# Shaping a minibinder against a bacterial flavin reductase family protein

The target, a bacterial flavin reductase family protein: MFQSIDPKQLQENVFSLIGDQWTLITAGTPDHCNTMTASWGGLGVLWRKPVATIYVRPQRYTYTFLEENPYFTLSFFGPQWKKQLAYCGAVSGREEDKFAACGFHVGAAGQAPYIQEADLVLVCKKRYWNDLNPAHMDEEALSNYQAKDYHRVYIGEITQVLVRQKQIP

The starting design, a 68-residue minibinder: GSSPLAEFLRAKRAGDSDAVVEAFEEFLKEIDANGDFFDDDFDDENAQIFREALKEFLEEKLAAALKR

Modelled complex:
Amino acid sequence: MFQSIDPKQLQENVFSLIGDQWTLITAGTPDHCNTMTASWGGLGVLWRKPVATIYVRPQRYTYTFLEENPYFTLSFFGPQWKKQLAYCGAVSGREEDKFAACGFHVGAAGQAPYIQEADLVLVCKKRYWNDLNPAHMDEEALSNYQAKDYHRVYIGEITQVLVRQKQIP
Amino acid sequence: GSSPLAEFLRAKRAGDSDAVVEAFEEFLKEIDANGDFFDDDFDDENAQIFREALKEFLEEKLAAALKR
Repeated sequence: MFQSIDPKQLQENVFSLIGDQWTLITAGTPDHCNTMTASWGGLGVLWRKPVATIYVRPQRYTYTFLEENPYFTLSFFGPQWKKQLAYCGAVSGREEDKFAACGFHVGAAGQAPYIQEADLVLVCKKRYWNDLNPAHMDEEALSNYQAKDYHRVYIGEITQVLVRQKQIP
Repeated sequence: GSSPLAEFLRAKRAGDSDAVVEAFEEFLKEIDANGDFFDDDFDDENAQIFREALKEFLEEKLAAALKR
């Protein structure tokens, strides 16, 4: 169902794609992975490679998967899945099999797990992490961290872009 | 912990239909009453969409559980 394309062929508005459509960050291996909803992130160029930037608070279950595995994926969905994306953002995979609850099936892109129901998948190899530093934030940014749970920033090189092929019945 | 959502997950895992229904009802009341159950990373518009979508998802799950 998926076709691989060059990252430079992406036509989506990043602000709408991430900020409005949201994404599911999936990390681990195809056999053992977890996912979480995010509406923050970025796409760009660094080290002469297309990269994705994600922000993950340390208390999210997916954080442990990101720490222990070299790949993560960003999955993007049509509007019919919005309820499932909300559910994935509301509950912890520690307590619930989110994939089963949402009717999601895990696919494999090499070592990377992804969600087969997505319309677009970015396969990312982790290249860098750092924690957002409160000493370098303005007051408005700091207001997001009353619990001092500063996001860990992960930068992943986009190694593959998978686009759901349109099927003619 | 002991949140309504955690109780729902425990009841569902245990197969206790009455407890599932009770936890769902309590969780829906908490979302309606507080409006702060969503992820702090959302802006106000996304928080509203998130809350409404989550409520719809849980109501569908509750409706399915009540058909018995």

The target site combines aromatic residues (Trp22, Trp40, Tyr87), small helical residues (Ala86, Gly89, Ala90), positive charges (Arg57, Arg60, Lys82, Lys83) and negative ones (Asp20, Glu96). All structures and binding effects here are computed, not measured in a laboratory.

Mutations are always in the binder. Each variant is built from, and compared with, the working design, meaning the best so far.

## Helix 3 and its neighbours

Binder Ile49 rests against target Trp22 and Lys82, while Glu59 has no lasting contact. How does I49T with E59K alter recognition of the target?

Result: Predicted recognition is about unchanged, and the starting design stays. Thr49 keeps only the Trp22 contact, suggesting that the full isoleucine side chain is dispensable.

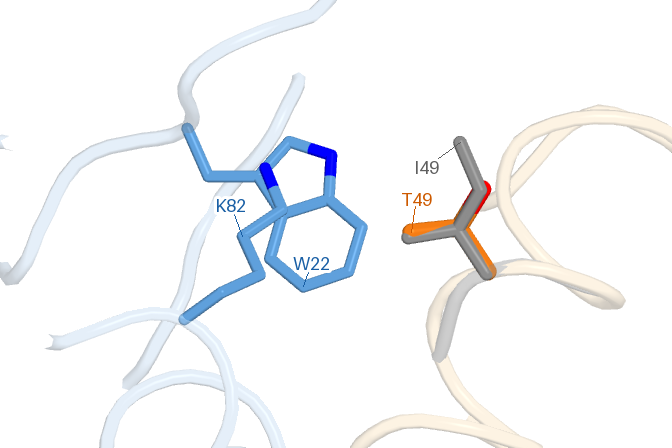
I49T beside target Trp22 and Lys82, with the old side chain gray, the new one orange and target residues blue. Only one of the repeated predictions is pictured each time, with dashes for its possible hydrogen bonds; the text goes by what most predictions agree on, which may be fewer bonds.

Binder Phe57 lies against target Lys83, Gln84 and Tyr87. Leu58 also meets Tyr87, Glu60 pairs with Lys83, and Leu5 in helix 1 grazes target Val91. In what direction, if any, would L5F, F57I, L58E and E60G move binding?

Result: Sharply downward in the prediction, with no reliable bound arrangement. Removing a salt bridge, charging a hydrophobic contact and putting glycine in a helix could all contribute.

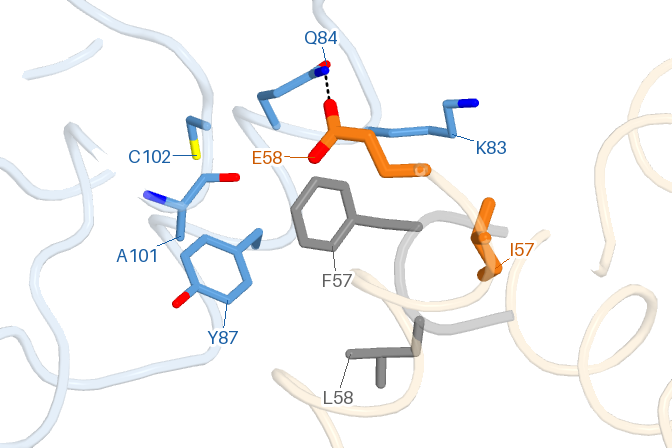
F57I and L58E near target Lys83, Gln84 and Tyr87.

Binder Phe50 covers target Trp22, Ala86, Gly89 and Ala90, and the binder loop's Phe42 touches Trp22 and Ser39. Would L5M, F42R, F50L and F57L make a stronger or weaker binder?

Result: Much weaker, as modelled, and the binder cannot be placed with confidence. Losing three aromatic rings at once probably strips away too much hydrophobic packing.

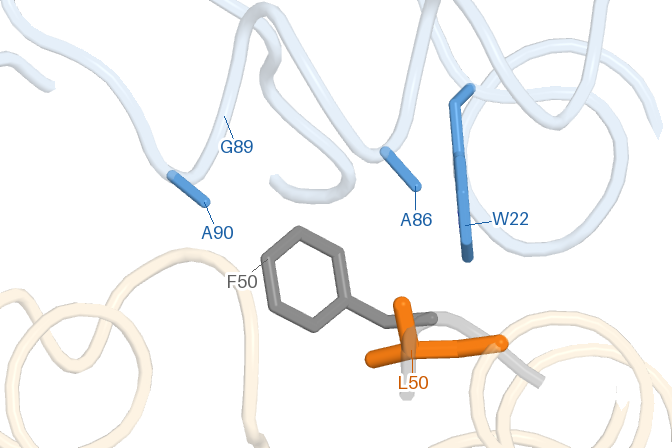
F50L among target Trp22, Ala86, Gly89 and Ala90.

Binder Asn46 hydrogen-bonds to target Trp22 and the Gly19 backbone. Leu54 meets target Ala86, Tyr87 and Ala90, while Arg13 has no regular partner. What do R13A, N46T, I49N and L54M do to the interaction?

Result: They are predicted to loosen it greatly, leaving no dependable complex. Lost hydrogen bonds and disturbed packing are both plausible causes.

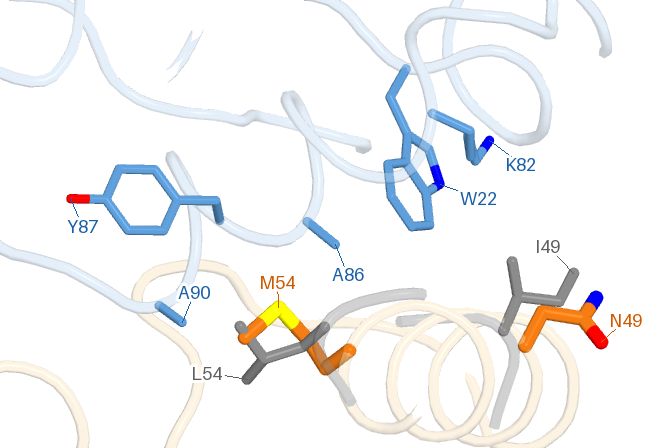
L54M and I49N with target Trp22, Lys82, Ala86, Tyr87 and Ala90.

Binder Asn46, by target Trp22, and Phe57, by target Tyr87, sit three helical turns apart. Is the N46L, F57L variant predicted to bind more strongly?

Result: No, it appears to bind far more weakly, with no settled position. A leucine side chain can supply neither asparagine's hydrogen bonds nor phenylalanine's broad face, and either loss may matter.

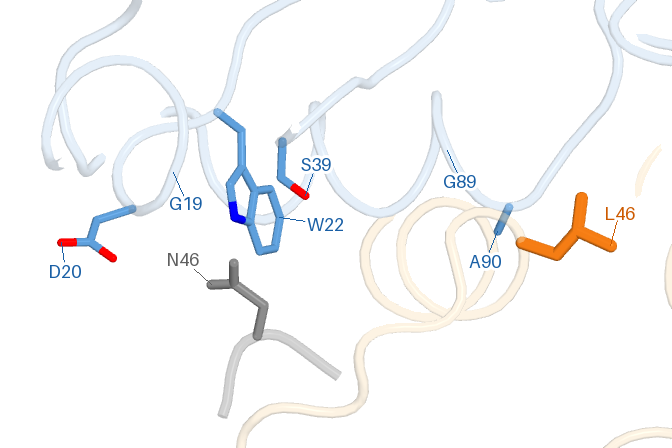
N46L overlaid on the earlier design's pose, near target Gly19, Asp20 and Trp22.

## The loop before helix 3 and nearby contacts

Binder Asp41 leans on target Trp40, makes a backbone hydrogen bond with it, and forms a salt bridge with target Arg57. Leu5 only brushes target Val91. How does L5I with D41E alter recognition?

Result: Computed recognition is much the same, so neither mutation is kept. Glu41 preserves those contacts and adds a hydrogen bond to target His151, while Ile5 settles against Val91. Target Asp20 gains a hydrogen bond from binder Asn46 but also has binder Asp43 close by, a repulsion that may offset the gains.

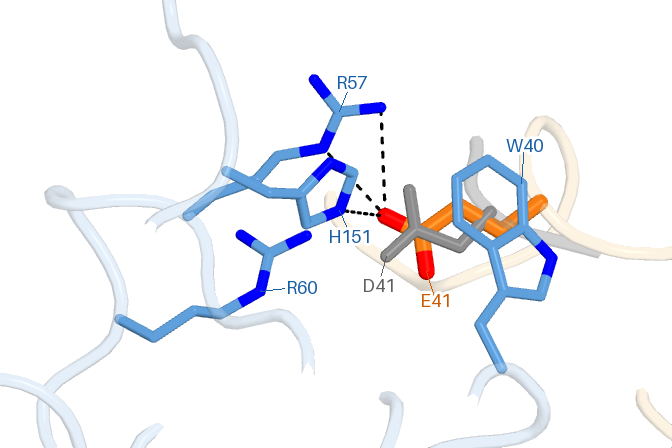
D41E with target Trp40, Arg57, Arg60 and His151.

Binder Phe42 and Asn46 both touch target Trp22, and Leu54 lies over target Ala86, Tyr87 and Ala90. Which way, if any, would L5V, F42R, N46Q and L54I move binding?

Result: Predicted binding falls steeply, and no convincing complex emerges. Arginine may suit the Trp22 surface poorly, though it is never tested alone.

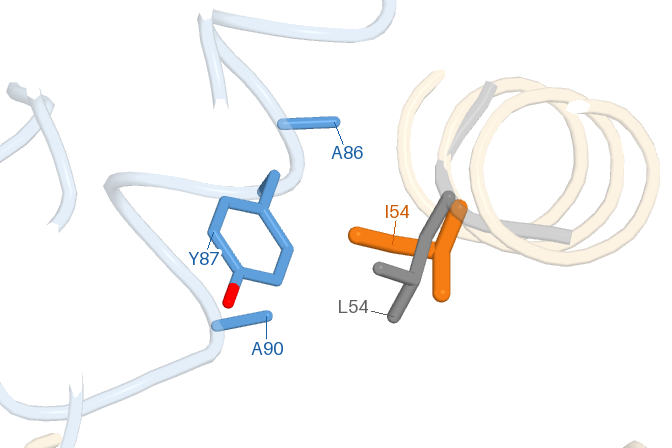
L54I against target Ala86, Tyr87 and Ala90.

In the binder loop, Phe37 and Asp43 lack steady partners, Asp40 skims target Arg57 and Asn144, and Phe42 meets target Trp22 and Ser39. Would F37A, D40P, F42I and D43N give a stronger or weaker binder?

Result: Stronger, by prediction, and this becomes the working design. Ile42 still touches Trp22, and Asn43 hydrogen-bonds to target Trp40. Binder Phe38, Asp39 and Asp41 gain contacts with target Ala90, Gly89 and Ser39 respectively, while Phe50 loses Gly89 and Ala90. Proline may stiffen the loop, and the new hydrogen bonds may help seat it.

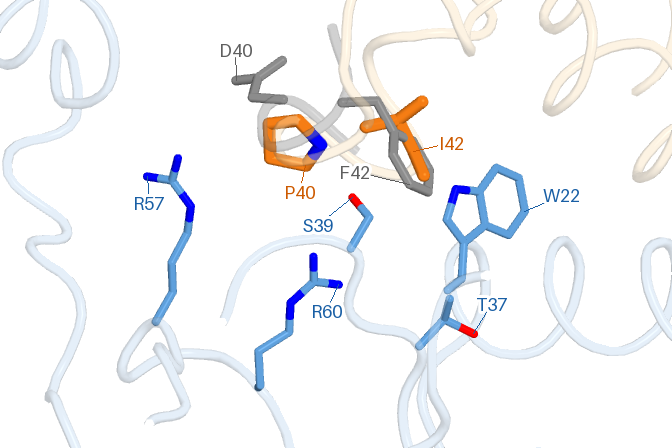
F42I and D40P near target Trp22, Ser39, Arg57 and Arg60.

Binder Asp39 now pairs with target Arg60 and touches Gly89, while Phe57 contacts target Lys83, Gln84, Tyr87 and Cys102. What do D39P and F57M do to the interaction?

Result: They tighten the modelled interaction, and both are carried forward. Met57 keeps all the ring's partners, perhaps because it is long and flexible. Pro39 and binder Leu5 reach target Ala90, and binder Glu56 pairs with Lys83. Together these changes apparently outweigh losing the Arg60 salt bridge and the recent Phe38 and Asp41 gains.

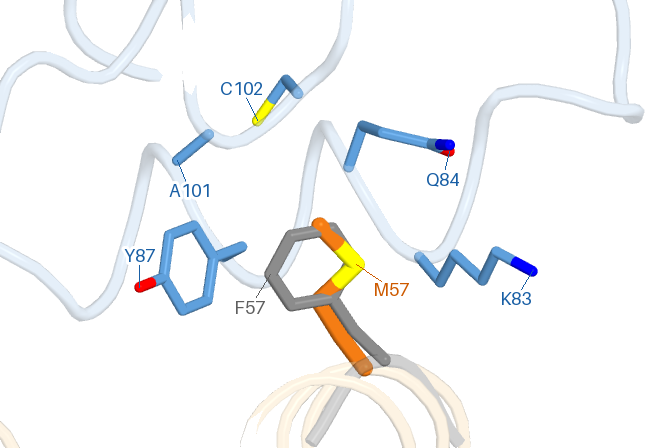
F57M among target Lys83, Gln84, Tyr87 and Cys102.

## The flanks of the interface and beyond

In binder helix 1, Leu9 touches target Val91 and Lys12 pairs with target Glu96. Asn43 bonds to target Trp40, and Ala53 sits against target Lys82 and Lys83. Is the L9Y, K12V, N43G, A53K variant predicted to bind more strongly?

Result: No, it appears far weaker, with no trustworthy placement. Likely reasons include removing a salt bridge and a hydrogen-bonding side chain, and setting a lysine beside two target lysines.

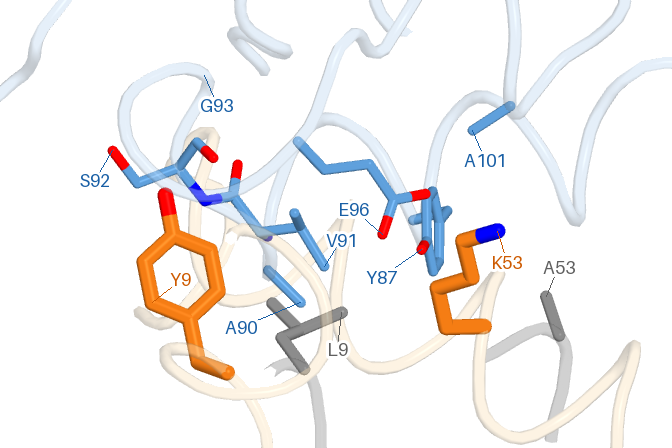
L9Y and A53K overlaid on the earlier design's pose, with target Tyr87, Ala90, Val91 and Glu96.

Binder Pro39 touches target Ala90, Ile49 touches target Lys82, Glu60 pairs with target Lys83, and Lys61 bonds to the backbone of target Ala101. How do P39T, I49E, E60D and K61M alter recognition?

Result: Predicted recognition improves, and all four join the working design. Glu49 lies against Lys82, where its charge is probably welcome, although no salt bridge appears. Asp60 keeps the Lys83 bridge, Met61 meets target Tyr87, and Thr39 has no lasting partner. Binder Leu9 and Arg13 engage target Glu96. These gains seem to outweigh the links lost from binder Asn46 to Gly19 and Leu54 to Tyr87, along with Glu56's salt bridge.

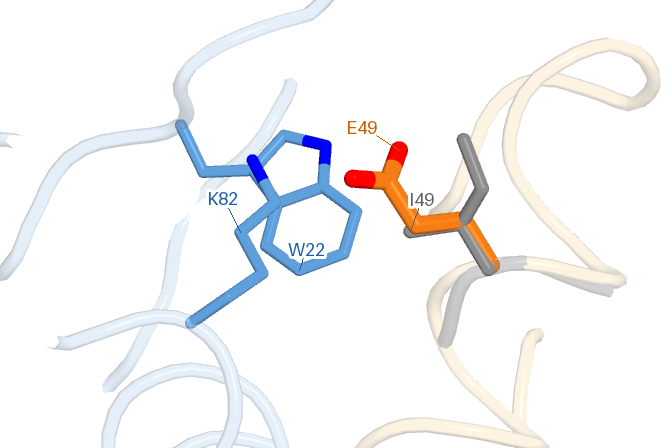
I49E beside target Trp22 and Lys82.

Binder Asn46 now hydrogen-bonds to target Asp20, while Thr39 is unengaged. In what direction, if any, would T39P and N46R move binding?

Result: Downward, as computed, even though Arg46 forms a salt bridge with Asp20. Pro39 makes no steady contact. Since proline was there in an earlier working design, the bulky arginine is the likelier cause, but the contacts do not explain the loss.

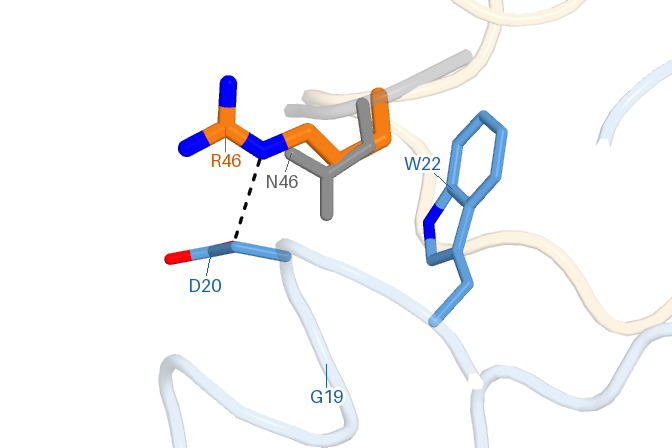
N46R near target Gly19, Asp20 and Trp22.

Binder Ala19, in helix 2, and Arg68, at the chain's end, have no lasting contact with the target. Would A19G with R68Q give a stronger or weaker binder?

Result: Neither; predicted binding is comparable, and the working design stands. The new residues also make no steady contact, which probably explains the indifference.

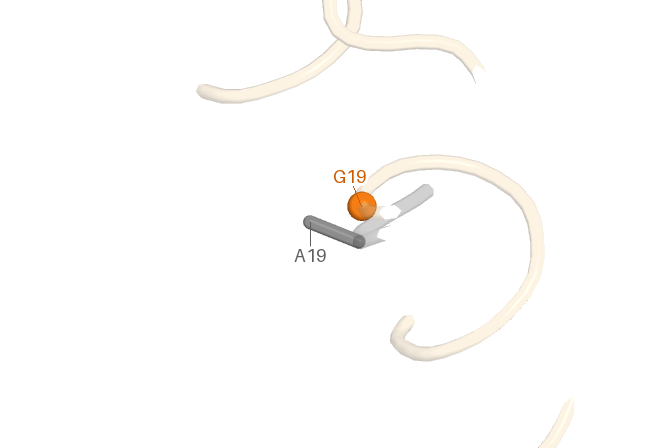
A19G, with no target residue near enough to draw.

Binder Phe38, in the loop, and Ala64, in helix 3, currently lack steady target partners. What do F38V and A64R do to the interaction?

Result: They loosen it greatly in the prediction, and no reliable complex forms. Direct contacts offer no explanation. One possibility is that Phe38 supports the shape of the binding loop.

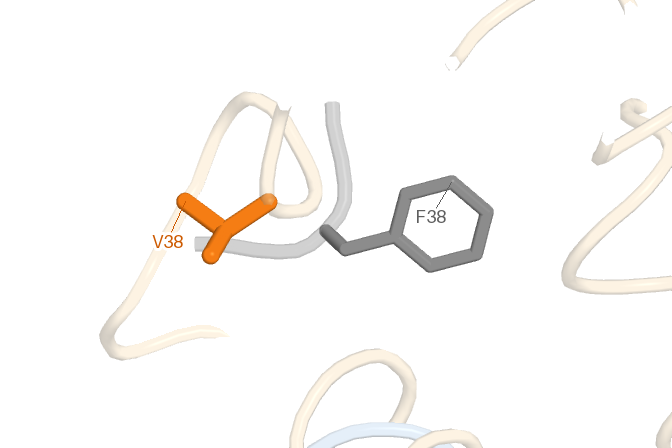
F38V overlaid on the earlier design's pose, with no target residue close enough to show.

## Around target Trp40 and Trp22

Binder Asp41 now engages target Trp40, Arg57 and His151. Ile42 and Phe50 share target Trp22, with Phe50 again spanning Ala86, Gly89 and Ala90, and Leu5 meets target Ala90 and Val91. Is the L5I, D41M, I42W, F50W variant predicted to bind more strongly?

Result: No, it appears to bind far more weakly. Met41 trades the aspartate's partners for Trp22, Trp42 only grazes the target, Trp50 loses Gly89, and Ile5 loses Ala90. Binder Asn43's hydrogen bond and Arg13's salt bridge also go. The missing charge and added bulk probably displace the loop.

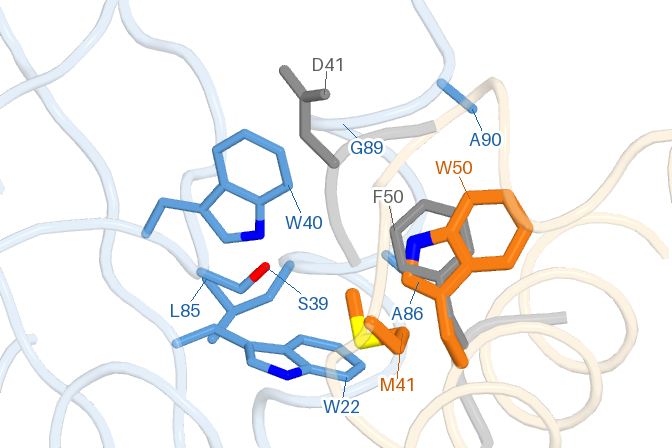
F50W and D41M with target Trp22, Trp40, Ala86, Gly89 and Ala90.

Binder Arg13, Asp41 and Asp60 form salt bridges with target Glu96, Arg57 and Lys83 respectively, and Leu54 rests on target Ala86 and Ala90. How do R13L, D41E, L54Y and D60E alter recognition?

Result: Modelled recognition worsens severely, leaving the binder's position uncertain. Glutamate was tolerated earlier at both 41 and 60, so suspicion falls on the lost Glu96 bridge or on tyrosine crowding the target helix.

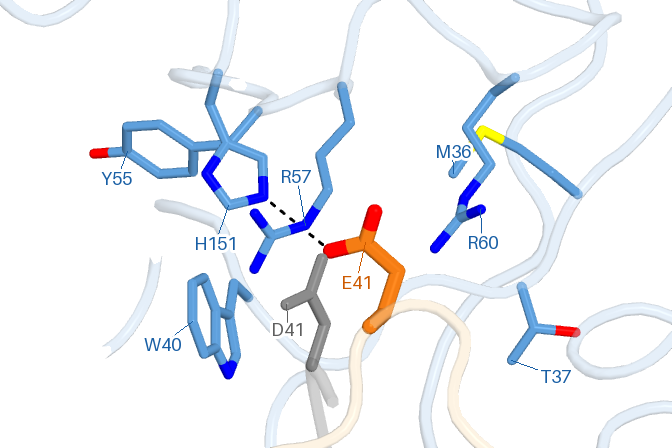
D41E amid target Trp40, Tyr55, Arg57, Arg60 and His151.

Binder Leu9 contacts target Val91 and Glu96, and Glu56 lies along target Lys83. Asp41 and Phe50 adjoin the two target tryptophans. Which way, if any, would L9Y, D41L, F50I and E56Y move binding?

Result: Far downward, by prediction, with no credible bound structure. Leucine cannot form a salt bridge with target Arg57, and isoleucine may cover less of the surface under Phe50. The tyrosines could also contribute.

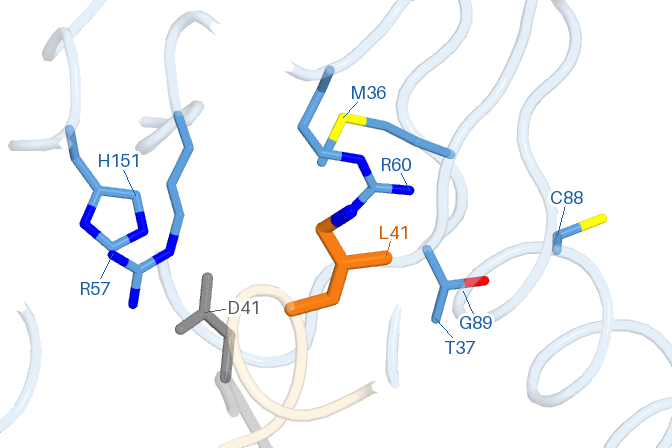
D41L near target Arg57, Arg60 and His151.

Binder Ala53 sits against target Lys82, a turn from where Phe50 meets target Ala86. Leu9 and Asp41 still hold target Val91 and Arg57. Would L9V, D41Q, F50L and A53W make a stronger or weaker binder?

Result: A much weaker one is expected, and its placement is unresolved. Glutamine lacks the charge to pair with Arg57, while shrinking position 50 and enlarging 53 may spoil the fit between helices.

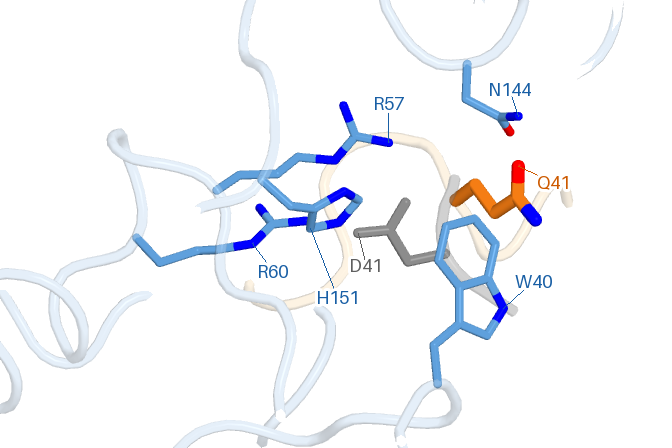
D41Q overlaid on the earlier design's pose, with target Trp40, Arg57, Arg60 and His151.

Binder Asp41 ties together target Trp40, Arg57 and His151, while Phe50 spans target Trp22, Ala86, Gly89 and Ala90. What do D41E and F50W do to the interaction?

Result: They are predicted to loosen it greatly, despite added polar contacts. Glu41 pairs with target Arg57 and Arg60 and bonds to Ser39 and His151, but leaves Trp40. Trp50 bonds to the Ala86 backbone but loses Gly89. D41E kept Trp40 and was tolerated in an earlier setting, so the larger ring may be responsible, or the remodelled loop may no longer accommodate glutamate.

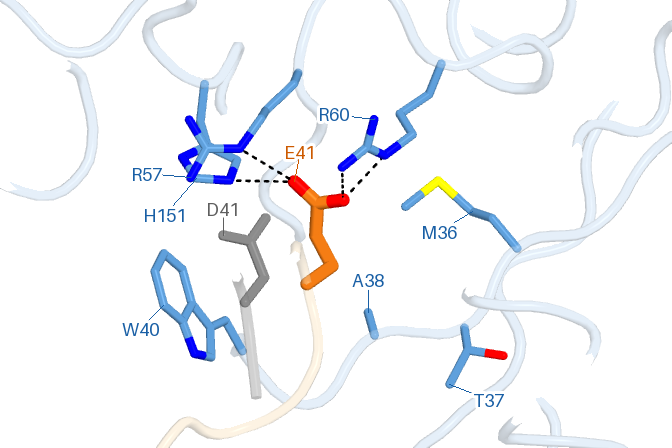
D41E beside target Trp40, Arg57, Arg60 and His151.

## The whole interface

The best design overall is the working design completed by P39T, I49E, E60D and K61M. It also carries F37A, D40P, F42I, D43N and F57M, and is predicted to bind far better than the start, with a confidently modelled interface.

Its sequence: GSSPLAEFLRAKRAGDSDAVVEAFEEFLKEIDANGDAFTPDINDENAQEFREALKEMLEDMLAAALKR

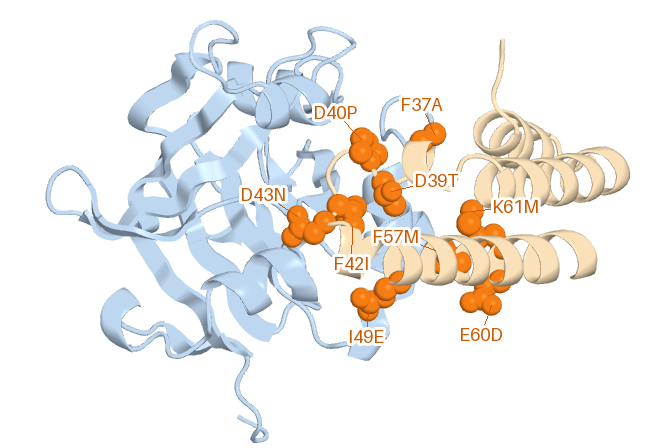
The final complex, with the target pale blue, the binder pale orange and side chains that differ from the start as orange spheres.

The predictions favor a hydrophobic centre on the binder: Phe50 and Leu54 over target Ala86 and Ala90, Ile42 joining Phe50 at target Trp22, and flexible methionines at 57 and 61 against target Tyr87. In the binder loop they favor a short acid at 41 for target Trp40, Arg57 and His151, with proline at 40 and a neutral hydrogen-bonding residue at 43. Around the edge, they favor binder Asn46 by target Asp20, leucines at 5 and 9 by target Val91, Arg13 opposite target Glu96, and acids at 49 and 60 facing target Lys82 and Lys83.

They argue against resizing binder Phe50, replacing Leu54 or Asn46, removing the charge at 41, or adding bulk at 53, although all these changes were tested only alongside others. They also caution against assuming that an extra salt bridge will help, or that a residue without target contacts is free to change.